# Stepwise Redesign of a Nanobody Interface on Antirestriction Protein ArdR

The target is the antirestriction protein ArdR from Pasteurellaceae; the sequence shown may be one domain of it.

Target sequence: MHKESYIRKAKAWLDNNPELKGAGFVKFFNGKIYGWSRELNPAIVWKDKPGTIALGSDLSIFIAKGGNYFYGAEYWEEIDWDDIEQL

Starting nanobody, with residues numbered in order along the chain as shown: QVQLQESGGGLVQAGGSLRLSCAASRSLSSFSSMNWYRQPPGMQRELVATISKKGLTDYADSVKGRFTISRDRARNTVYLQMNSLKPEDTGVYYCNAQQRRGATLLAIEYWGQGTQVTVSS

Folding the sequences together gives this model.
Amino acid sequence: MHKESYIRKAKAWLDNNPELKGAGFVKFFNGKIYGWSRELNPAIVWKDKPGTIALGSDLSIFIAKGGNYFYGAEYWEEIDWDDIEQL
Amino acid sequence: QVQLQESGGGLVQAGGSLRLSCAASRSLSSFSSMNWYRQPPGMQRELVATISKKGLTDYADSVKGRFTISRDRARNTVYLQMNSLKPEDTGVYYCNAQQRRGATLLAIEYWGQGTQVTVSS
Repeated sequence: MHKESYIRKAKAWLDNNPELKGAGFVKFFNGKIYGWSRELNPAIVWKDKPGTIALGSDLSIFIAKGGNYFYGAEYWEEIDWDDIEQL
Repeated sequence: QVQLQESGGGLVQAGGSLRLSCAASRSLSSFSSMNWYRQPPGMQRELVATISKKGLTDYADSVKGRFTISRDRARNTVYLQMNSLKPEDTGVYYCNAQQRRGATLLAIEYWGQGTQVTVSS
């Protein structure tokens, strides 16, 4: 998914969820928004699958890595937008 | 405590320009982003422009090509250059800063008090 598509989808989703607007992260899996978090807590990253993309309101982007689909991810890693265009 | 002070608002004719400033009481490097919001009369506050810590920018579709966000790190100031102003751009413009805290990357927001922009036809 292209950078501009992630940003556009997150904006549209937040317009329909205005109570969540502000500092936080919109979370994507397979290009679809499934959730939102105020923070990216390492202690509970296993609740997200590897390959989950978290887009921060500050235009930062993170990917959940490690583990597997069934047991969840092991850590969040900040990536560049150029890296996201290779997905 | 973080203080954000906006200035540069005012009355301007359609097609005109204004430059808003937001002075921060802390180094801009302490924030993950600086943002401009606006609240048109009778409407909800909306994001207008963002500049990230790394200098990546983004804009609302309604202002792309007309507005430019920039910063001066030495003066701890963020700007919004507004060109080709339209009556629809009328509203209170707020400076916003996001700061991340701790290992959980919790983002906390700080807000200025706002500056009025009025664009007459």

The structures and the binding outcomes reported here are all computed, and no experiment has yet tested any of them.

## 1. T104H

The first substitution, T104H, replaces a threonine in the binder's CDR3 with histidine. For T104H, the model expects binding to fall, so the starting design remains the current lead. T104 lies against target residues E39 and N41, hydrogen-bonds to E39, and pairs backbone to backbone with target L40. The model cannot place H104 reliably, so its new contacts are unknown. One plausible reason for the loss is size: histidine's ring is much bulkier than threonine's side chain, in a spot where the smaller residue already sits closely against the target loop.

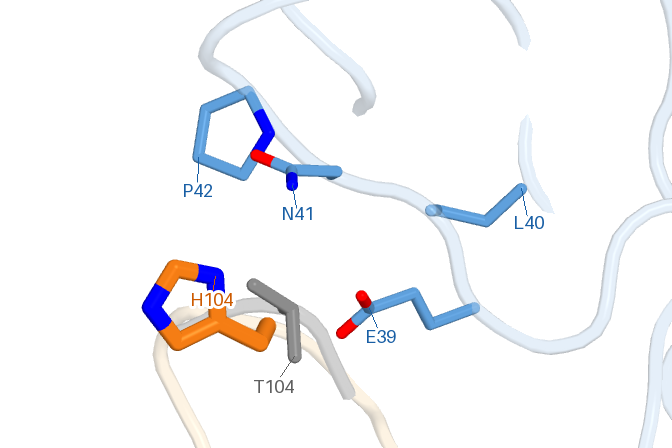
Close-up of T104H, with the old side chain in gray, the new one in orange and target residues E39, L40, N41 and P42 in blue. Throughout, dashed lines are the polar contacts of just the one model drawn; the description keeps to bonds found in a majority of the models.

## 2. D58S

The next substitution, D58S, exchanges an aspartate in the binder's CDR2 for serine. If the binder undergoes D58S, its complex with the target is predicted to form far less readily, and the current lead is unchanged. The binder's D58 forms a salt bridge with target K11, a helix residue, and also rests against target L59. No dependable position emerges for S58. Serine is polar but uncharged, so it cannot replace the salt bridge to K11, which probably accounts for much of the predicted loss.

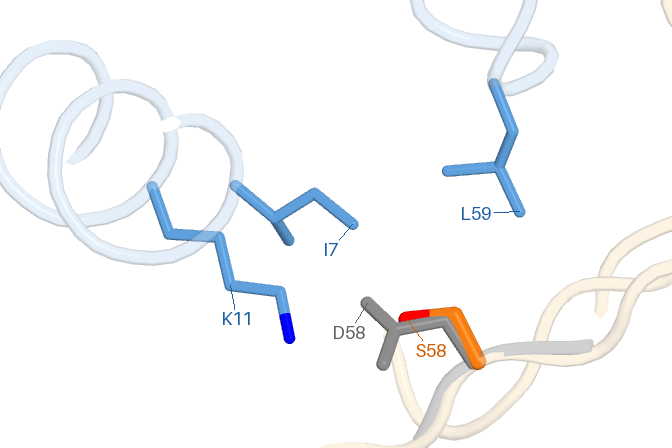
Close-up of D58S, with the variant laid onto the earlier design's pose and target residues I7, K11 and L59 drawn.

## 3. L56Q

Here L56Q puts glutamine in place of a CDR2 leucine. The effect of L56Q on binding, judged against the current lead, is predicted to be a large reduction, and the substitution is not kept. L56 makes only light contact with target residues K3, L59 and W81. The pose of Q56 is too uncertain to read. Glutamine's polar amide is likely a poorer neighbor than leucine for the nonpolar side chains of L59 and W81. Even so, the size of the predicted loss is more than such light contacts would suggest.

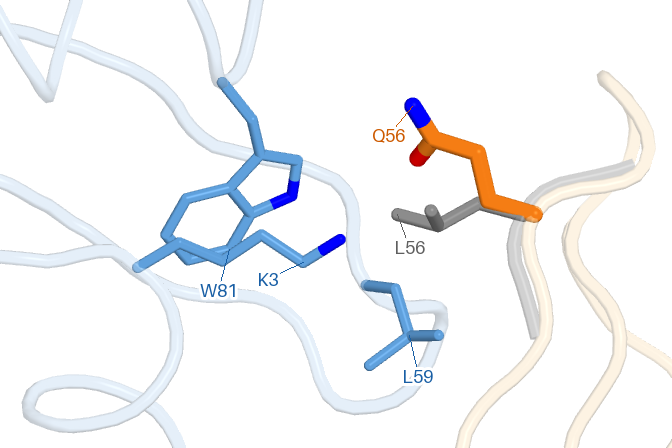
Close-up of L56Q, with the variant laid onto the earlier design's pose and target residues K3, L59 and W81 drawn.

## 4. T104E

This step returns to CDR3 with T104E, which gives position 104 an acidic side chain. With T104E, the binder is predicted to rank far below the current lead, which stays as it was. The threonine being replaced hydrogen-bonds to target E39 and touches both E39 and N41, while its backbone pairs with that of L40. The model offers no trustworthy placement for E104. The likely problem is charge: a glutamate here brings a second negative group close to the target's own E39, and the two should repel.

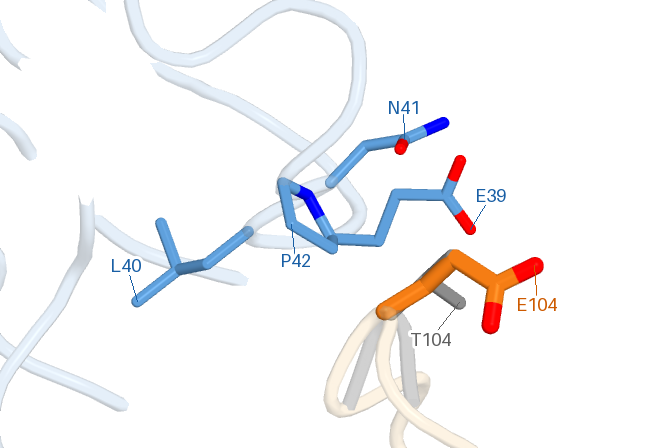
Close-up of T104E, with target residues E39, L40, N41 and P42 drawn.

## 5. S52L, R100K and T104P

Three substitutions enter together: S52L in CDR2, and R100K and T104P in CDR3. For this combination, the model expects binding to fall sharply, so none of the three is carried forward. S52 only grazes target residues D58 and L59. R100 does much more, with a salt bridge to target D58, a hydrogen bond to S60, and contact with the aromatic rings of F25 and F62. T104 has the contacts with E39, L40 and N41 already described. None of the new side chains is placed with confidence. Proline lacks the backbone N–H of other residues, which may disturb the pairing with L40, but the combined result cannot show which substitution does the harm.

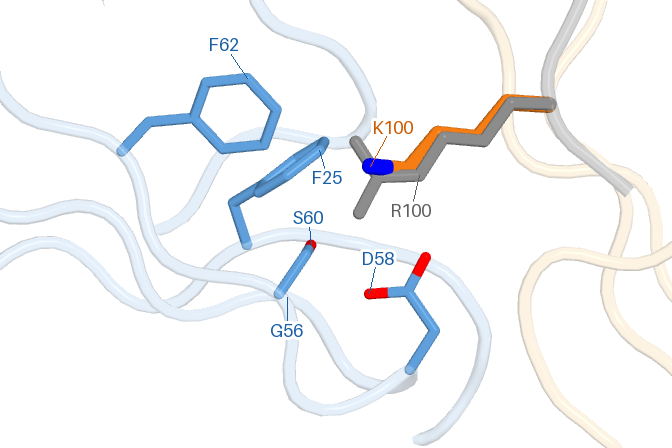
Close-up of R100K, with the variant laid onto the earlier design's pose and target residues F25, G56, D58, S60 and F62 drawn.

## 6. T104Q

T104Q tests a longer, uncharged polar side chain at position 104. If the binder undergoes T104Q, its complex with the target is expected to form far less readily, and the current lead keeps its threonine. The contacts at stake are the hydrogen bond to target E39, the close fit against E39 and N41, and the backbone pairing with L40. Where Q104 would settle is unclear. Glutamine can hydrogen-bond and carries no charge, so polarity alone does not explain the result; its greater length may suit the site poorly.

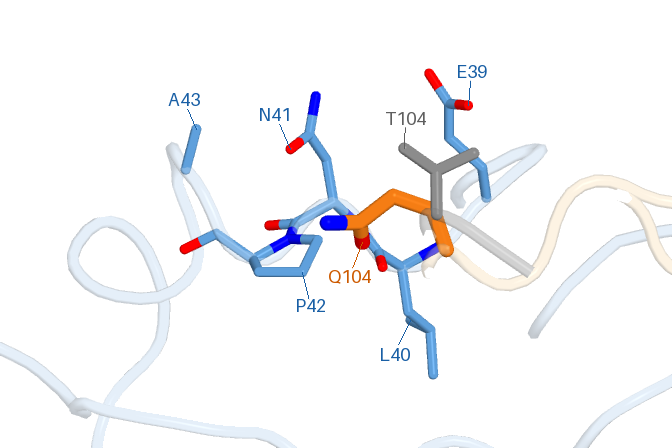
Close-up of T104Q, with the variant laid onto the earlier design's pose and target residues E39, L40, N41, P42 and A43 drawn.

## 7. S52H, L106W and I108G

This step combines S52H in CDR2 with L106W and I108G in CDR3. The effect of the three together, judged against the current lead, is predicted to be a large reduction, and all are dropped. S52 has only slight contact with target residues D58 and L59. L106 lies against target R38 and E39, whereas I108 has no lasting contact with the target. The model does not settle on a position for any of the replacements. Glycine at 108 could loosen CDR3 by adding backbone flexibility, but nothing here separates its effect from that of the other two.

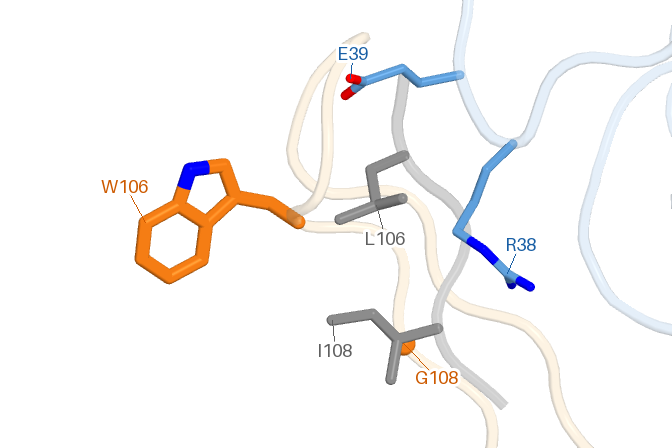
Close-up of L106W and I108G, with the variant laid onto the earlier design's pose and target residues R38 and E39 drawn.

## 8. Q98E

Q98E changes a neutral CDR3 glutamine into its acidic counterpart. With Q98E, the binder is predicted to rank far below the current lead, which is retained. Q98 hydrogen-bonds to target S57 and sits against target A23. The contacts of E98 cannot be read from the model. The two side chains are nearly the same size, which points to charge as the likely cause: the new negative group would lie in the neighborhood of the target's D58.

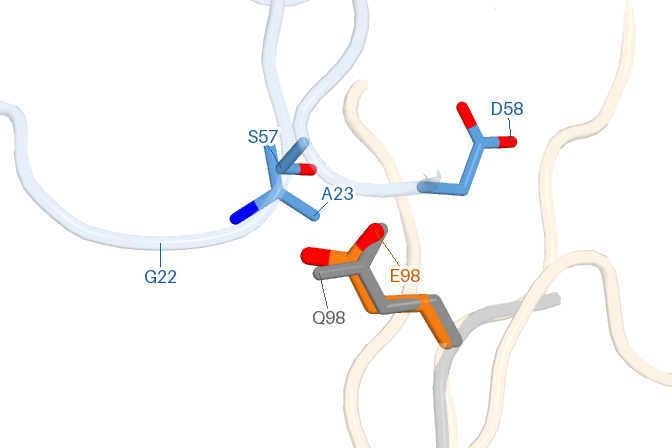
Close-up of Q98E, with the variant laid onto the earlier design's pose and target residues G22, A23, S57 and D58 drawn.

## 9. R100W

R100W replaces the CDR3 arginine with a large aromatic residue. For R100W, the model expects binding to fall steeply, and R100 stays in the current lead. This arginine forms a salt bridge with target D58, hydrogen-bonds to S60, and lies along F25 and F62. W100 has no reliable modelled position. Tryptophan might have suited the two phenylalanines, but it has no positive charge to pair with D58, and that missing salt bridge is the probable reason for the predicted loss.

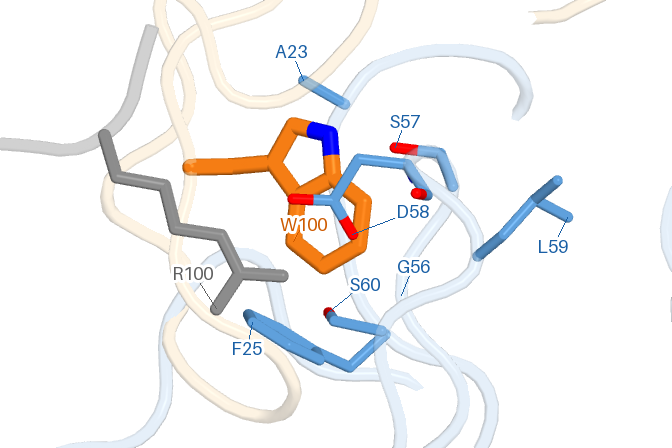
Close-up of R100W, with the variant laid onto the earlier design's pose and target residues A23, F25, G56, S57, D58, L59 and S60 drawn.

## 10. Q98M

Q98M gives position 98 a flexible, nonpolar side chain. If the binder undergoes Q98M, its complex with the target is predicted to form more readily, so the design carrying M98 becomes the current lead. The hydrogen bond from Q98 to target S57 disappears, but M98 still contacts A23 and now reaches D58 as well. Nearby, the binder's R100 also gains contact with D58, while its E109 loses a hydrogen bond to the backbone of A23. The likely benefit is the closer fit of an uncharged, nonpolar side chain, which appears to outweigh the two lost hydrogen bonds.

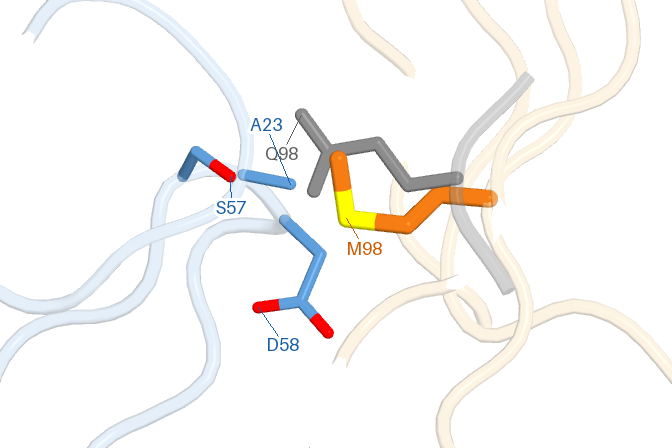
Close-up of Q98M, with target residues A23, S57 and D58 drawn.

## 11. T104F

T104F places an aromatic ring at position 104 of the new lead. The effect of T104F on binding, judged against the current lead, is predicted to be a reduction, and T104 is kept. This time the replacement has a readable pose. F104 still touches target E39 and N41, adds contact with P42, and preserves the backbone pairing with L40. What it loses is the side-chain hydrogen bond to E39, which phenylalanine cannot make. That loss is a reasonable explanation, and it suggests that extra contact area alone is not enough here.

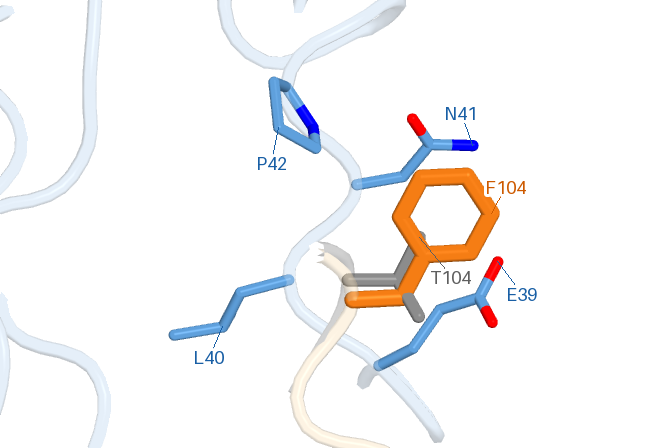
Close-up of T104F, with target residues E39, L40, N41 and P42 drawn.

## 12. T50I

T50I swaps a CDR2 threonine for the larger, wholly nonpolar isoleucine. With T50I, the binder is predicted to rank above the current lead, and I50 is carried forward. T50 rests against target L59; I50 keeps that contact and adds one with target D58. The binder's own D58 gives up its contact with L59 but retains its salt bridge to K11. The gain probably comes from isoleucine covering more of the nonpolar L59 than threonine can.

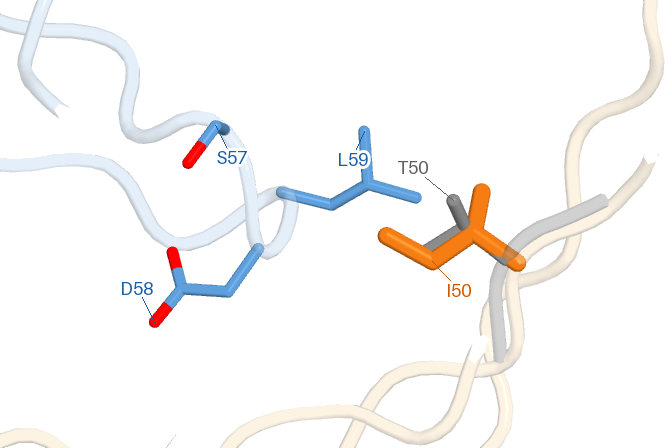
Close-up of T50I, with target residues S57, D58 and L59 drawn.

## 13. S33I

S33I introduces a bulky nonpolar side chain in CDR1. For S33I, the model expects binding to fall by a wide margin, and S33 remains. The serine sits against target D58, and the model gives no dependable view of what I33 would touch. Isoleucine is much larger than serine and offers nothing to a charged aspartate, so its bulk beside D58 is a likely source of trouble.

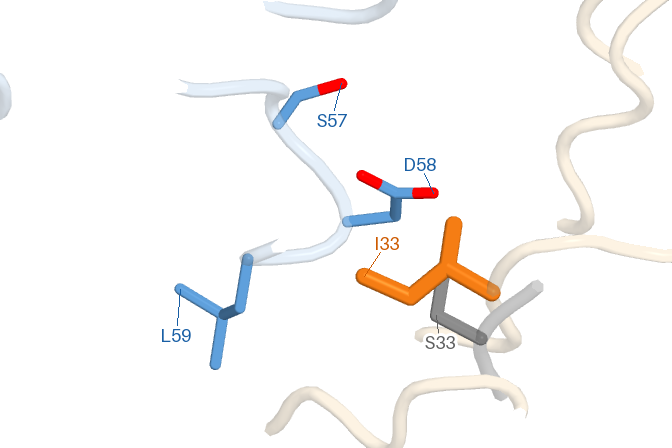
Close-up of S33I, with target residues S57, D58 and L59 drawn.

## 14. S33K, S52G and D58V

This step joins S33K in CDR1 with S52G and D58V in CDR2. If the binder undergoes all three, its complex with the target is predicted to form far less readily, and the current lead stands. S33 touches target D58, S52 scarcely meets target D58 and L59, and the binder's D58 holds its salt bridge with target K11. No replacement is confidently placed. Valine cannot form that salt bridge, which fits the loss predicted for D58S alone, but the shares of S33K and S52G remain unknown.

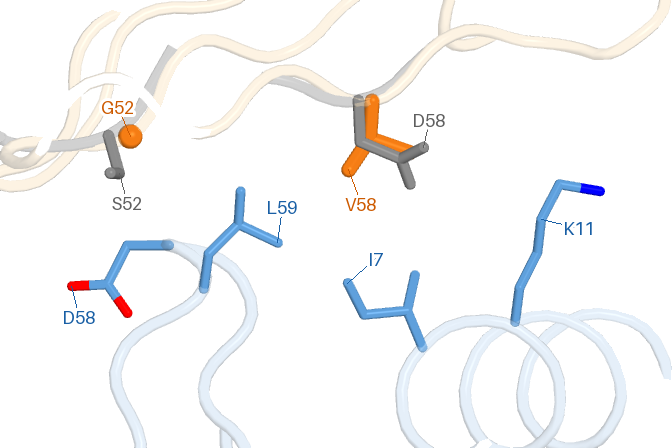
Close-up of D58V and S52G, with target residues I7, K11, D58 and L59 drawn.

## 15. E109N

E109N removes a negative charge near the end of CDR3. The effect of E109N on binding, judged against the current lead, is predicted to be neutral, and the lead retains E109. In this lead, E109 has only a faint contact with target A23, and N109 has no stable one. Elsewhere, the binder's L106 loses its contact with target E39. The near-tie is consistent with E109 contributing little once its earlier hydrogen bond is gone.

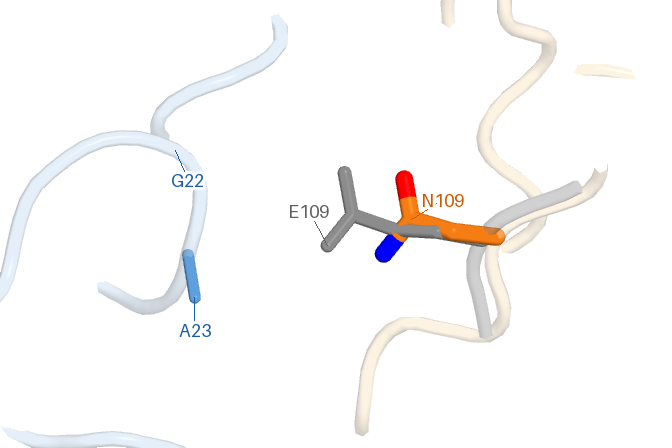
Close-up of E109N, with target residues G22 and A23 drawn.

## 16. S33Y, I50Y and T104E

Three loops change at once, with S33Y in CDR1, I50Y in CDR2 and T104E in CDR3. With these substitutions, the binder is predicted to rank far below the current lead, and none is adopted. S33 borders target D58, I50 covers D58 and L59, and T104 makes its familiar contacts with E39, L40 and N41. The new poses are all unreliable. T104E again sets a negative charge near E39, as in its earlier trial alone, but the two tyrosines cannot be judged separately.

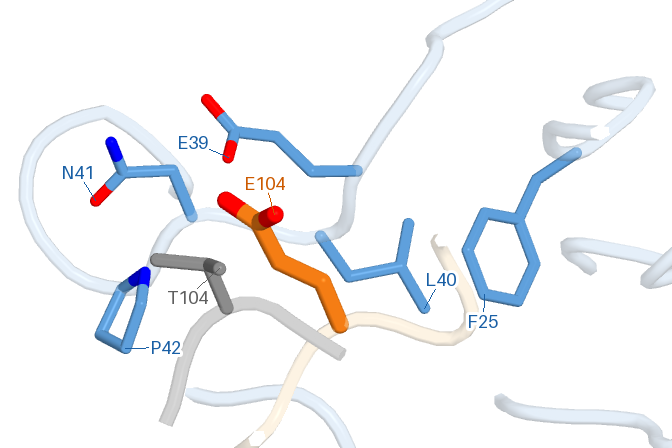
Close-up of T104E, with the variant laid onto the earlier design's pose and target residues F25, E39, L40, N41 and P42 drawn.

## 17. I50A, L56I and D58P

This step makes three CDR2 substitutions: I50A, L56I and D58P. For the set, the model expects binding to fall heavily, so the current lead is untouched. I50 lies against target D58 and L59; L56 contacts K3, L59 and W81; and the binder's D58 bridges to K11. None of the replacements can be located with confidence. Proline, like serine and valine, cannot supply the charge that pairs with K11. Alanine also covers less surface than isoleucine, but the individual costs are not resolved.

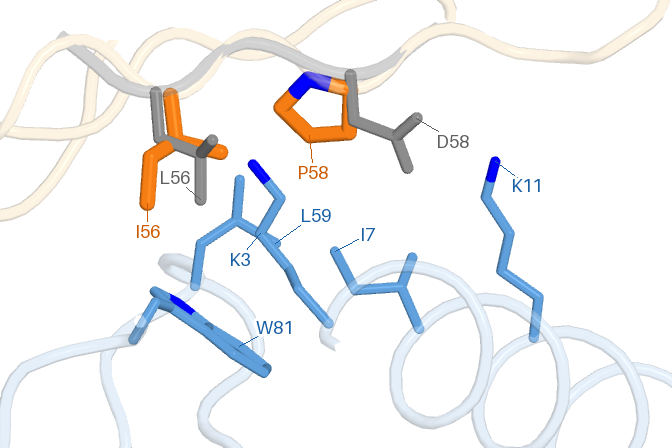
Close-up of D58P and L56I, with the variant laid onto the earlier design's pose and target residues K3, I7, K11, L59 and W81 drawn.

## 18. S33A

S33A trims the CDR1 serine to alanine. If the binder undergoes S33A, its complex with the target is predicted to form about as readily, and the lead keeps S33. Both serine and alanine rest against target D58. The unchanged contact suggests that the serine's hydroxyl matters little at this position, and that a small side chain is sufficient.

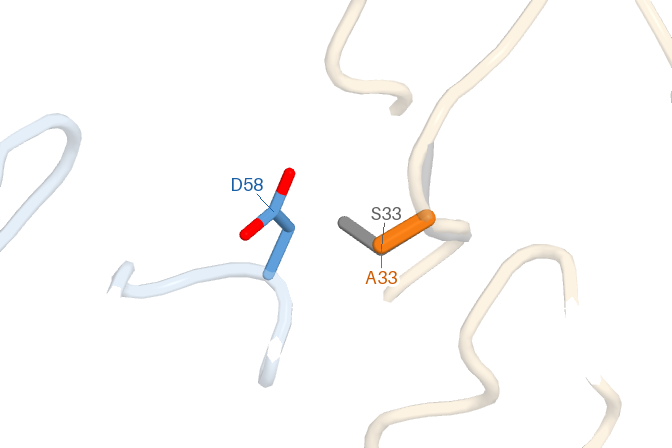
Close-up of S33A, with target residue D58 drawn.

## 19. G102P, L106R and E109N

Three CDR3 substitutions are combined: G102P, L106R and E109N. The effect of the set on binding, judged against the current lead, is predicted to be an improvement, and all three enter the new lead. Neither G102 nor P102 has lasting contact with the target. L106 lies against target R38 and E39; R106 still touches R38, despite their matching positive charges, and forms a salt bridge with E39. N109 only brushes target G22. The new salt bridge is a plausible source of the gain, and E109N alone was predicted to be neutral, but G102P and L106R are not tested apart.

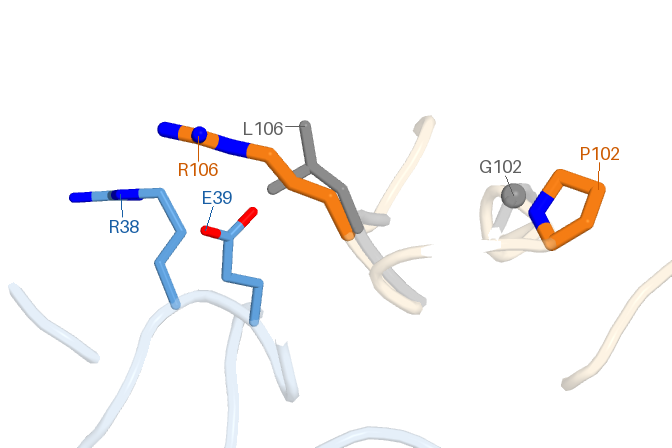
Close-up of L106R and G102P, with target residues R38 and E39 drawn.

## Final design

The last lead is the overall best. It combines T50I, Q98M, G102P, L106R and E109N, and is predicted to bind far better than the starting design. Confidence in its modelled interface is moderate.

Final nanobody sequence: QVQLQESGGGLVQAGGSLRLSCAASRSLSSFSSMNWYRQPPGMQRELVAIISKKGLTDYADSVKGRFTISRDRARNTVYLQMNSLKPEDTGVYYCNAMQRRPATLRAINYWGQGTQVTVSS

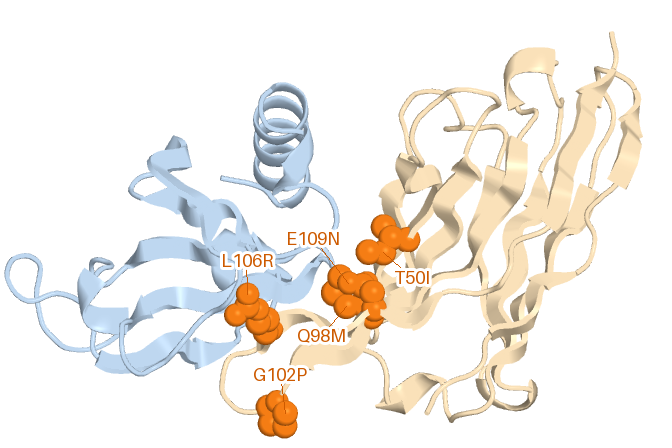
The whole final complex, with the target in pale blue, the binder in pale orange, and the side chains that differ from the start shown as orange spheres.

## What this target wants from a binder

The predictions favor a binder that matches the target's charges and covers its nonpolar patches with side chains of the right size. Two charged positions stand out. At binder position 58, an acidic residue should face target K11: serine alone is predicted to be very costly, and the combinations containing valine or proline also fail. At position 100, arginine pairs with target D58 and lies against F25, and tryptophan is a poor substitute. Lysine at 100 appears only in a losing combination, so it remains unjudged.

Nonpolar side chains are favored at three positions. Isoleucine at 50 covers target L59, methionine at 98 reaches D58, and leucine at 56 sits near W81, where glutamine is predicted to do badly. L105, never varied, lies among F25, L40 and F62 in the final model.

Position 104 favors threonine over every replacement tried, although the proline result comes only from a combination. The final model retains its backbone pairing with L40 but no longer shows its side-chain hydrogen bond to E39, so the reason for the preference is not settled. Position 33 favors a small residue, with serine and alanine predicted to be about equal and isoleucine much worse.

Arginine at 106 is promising because it can pair with E39, though its benefit is not separated from that of proline at 102. Position 109 appears tolerant of asparagine.

The main things to avoid are added negative charge near target E39 or D58, loss of the charged partners for K11 and D58, and bulk at positions 33 and 104.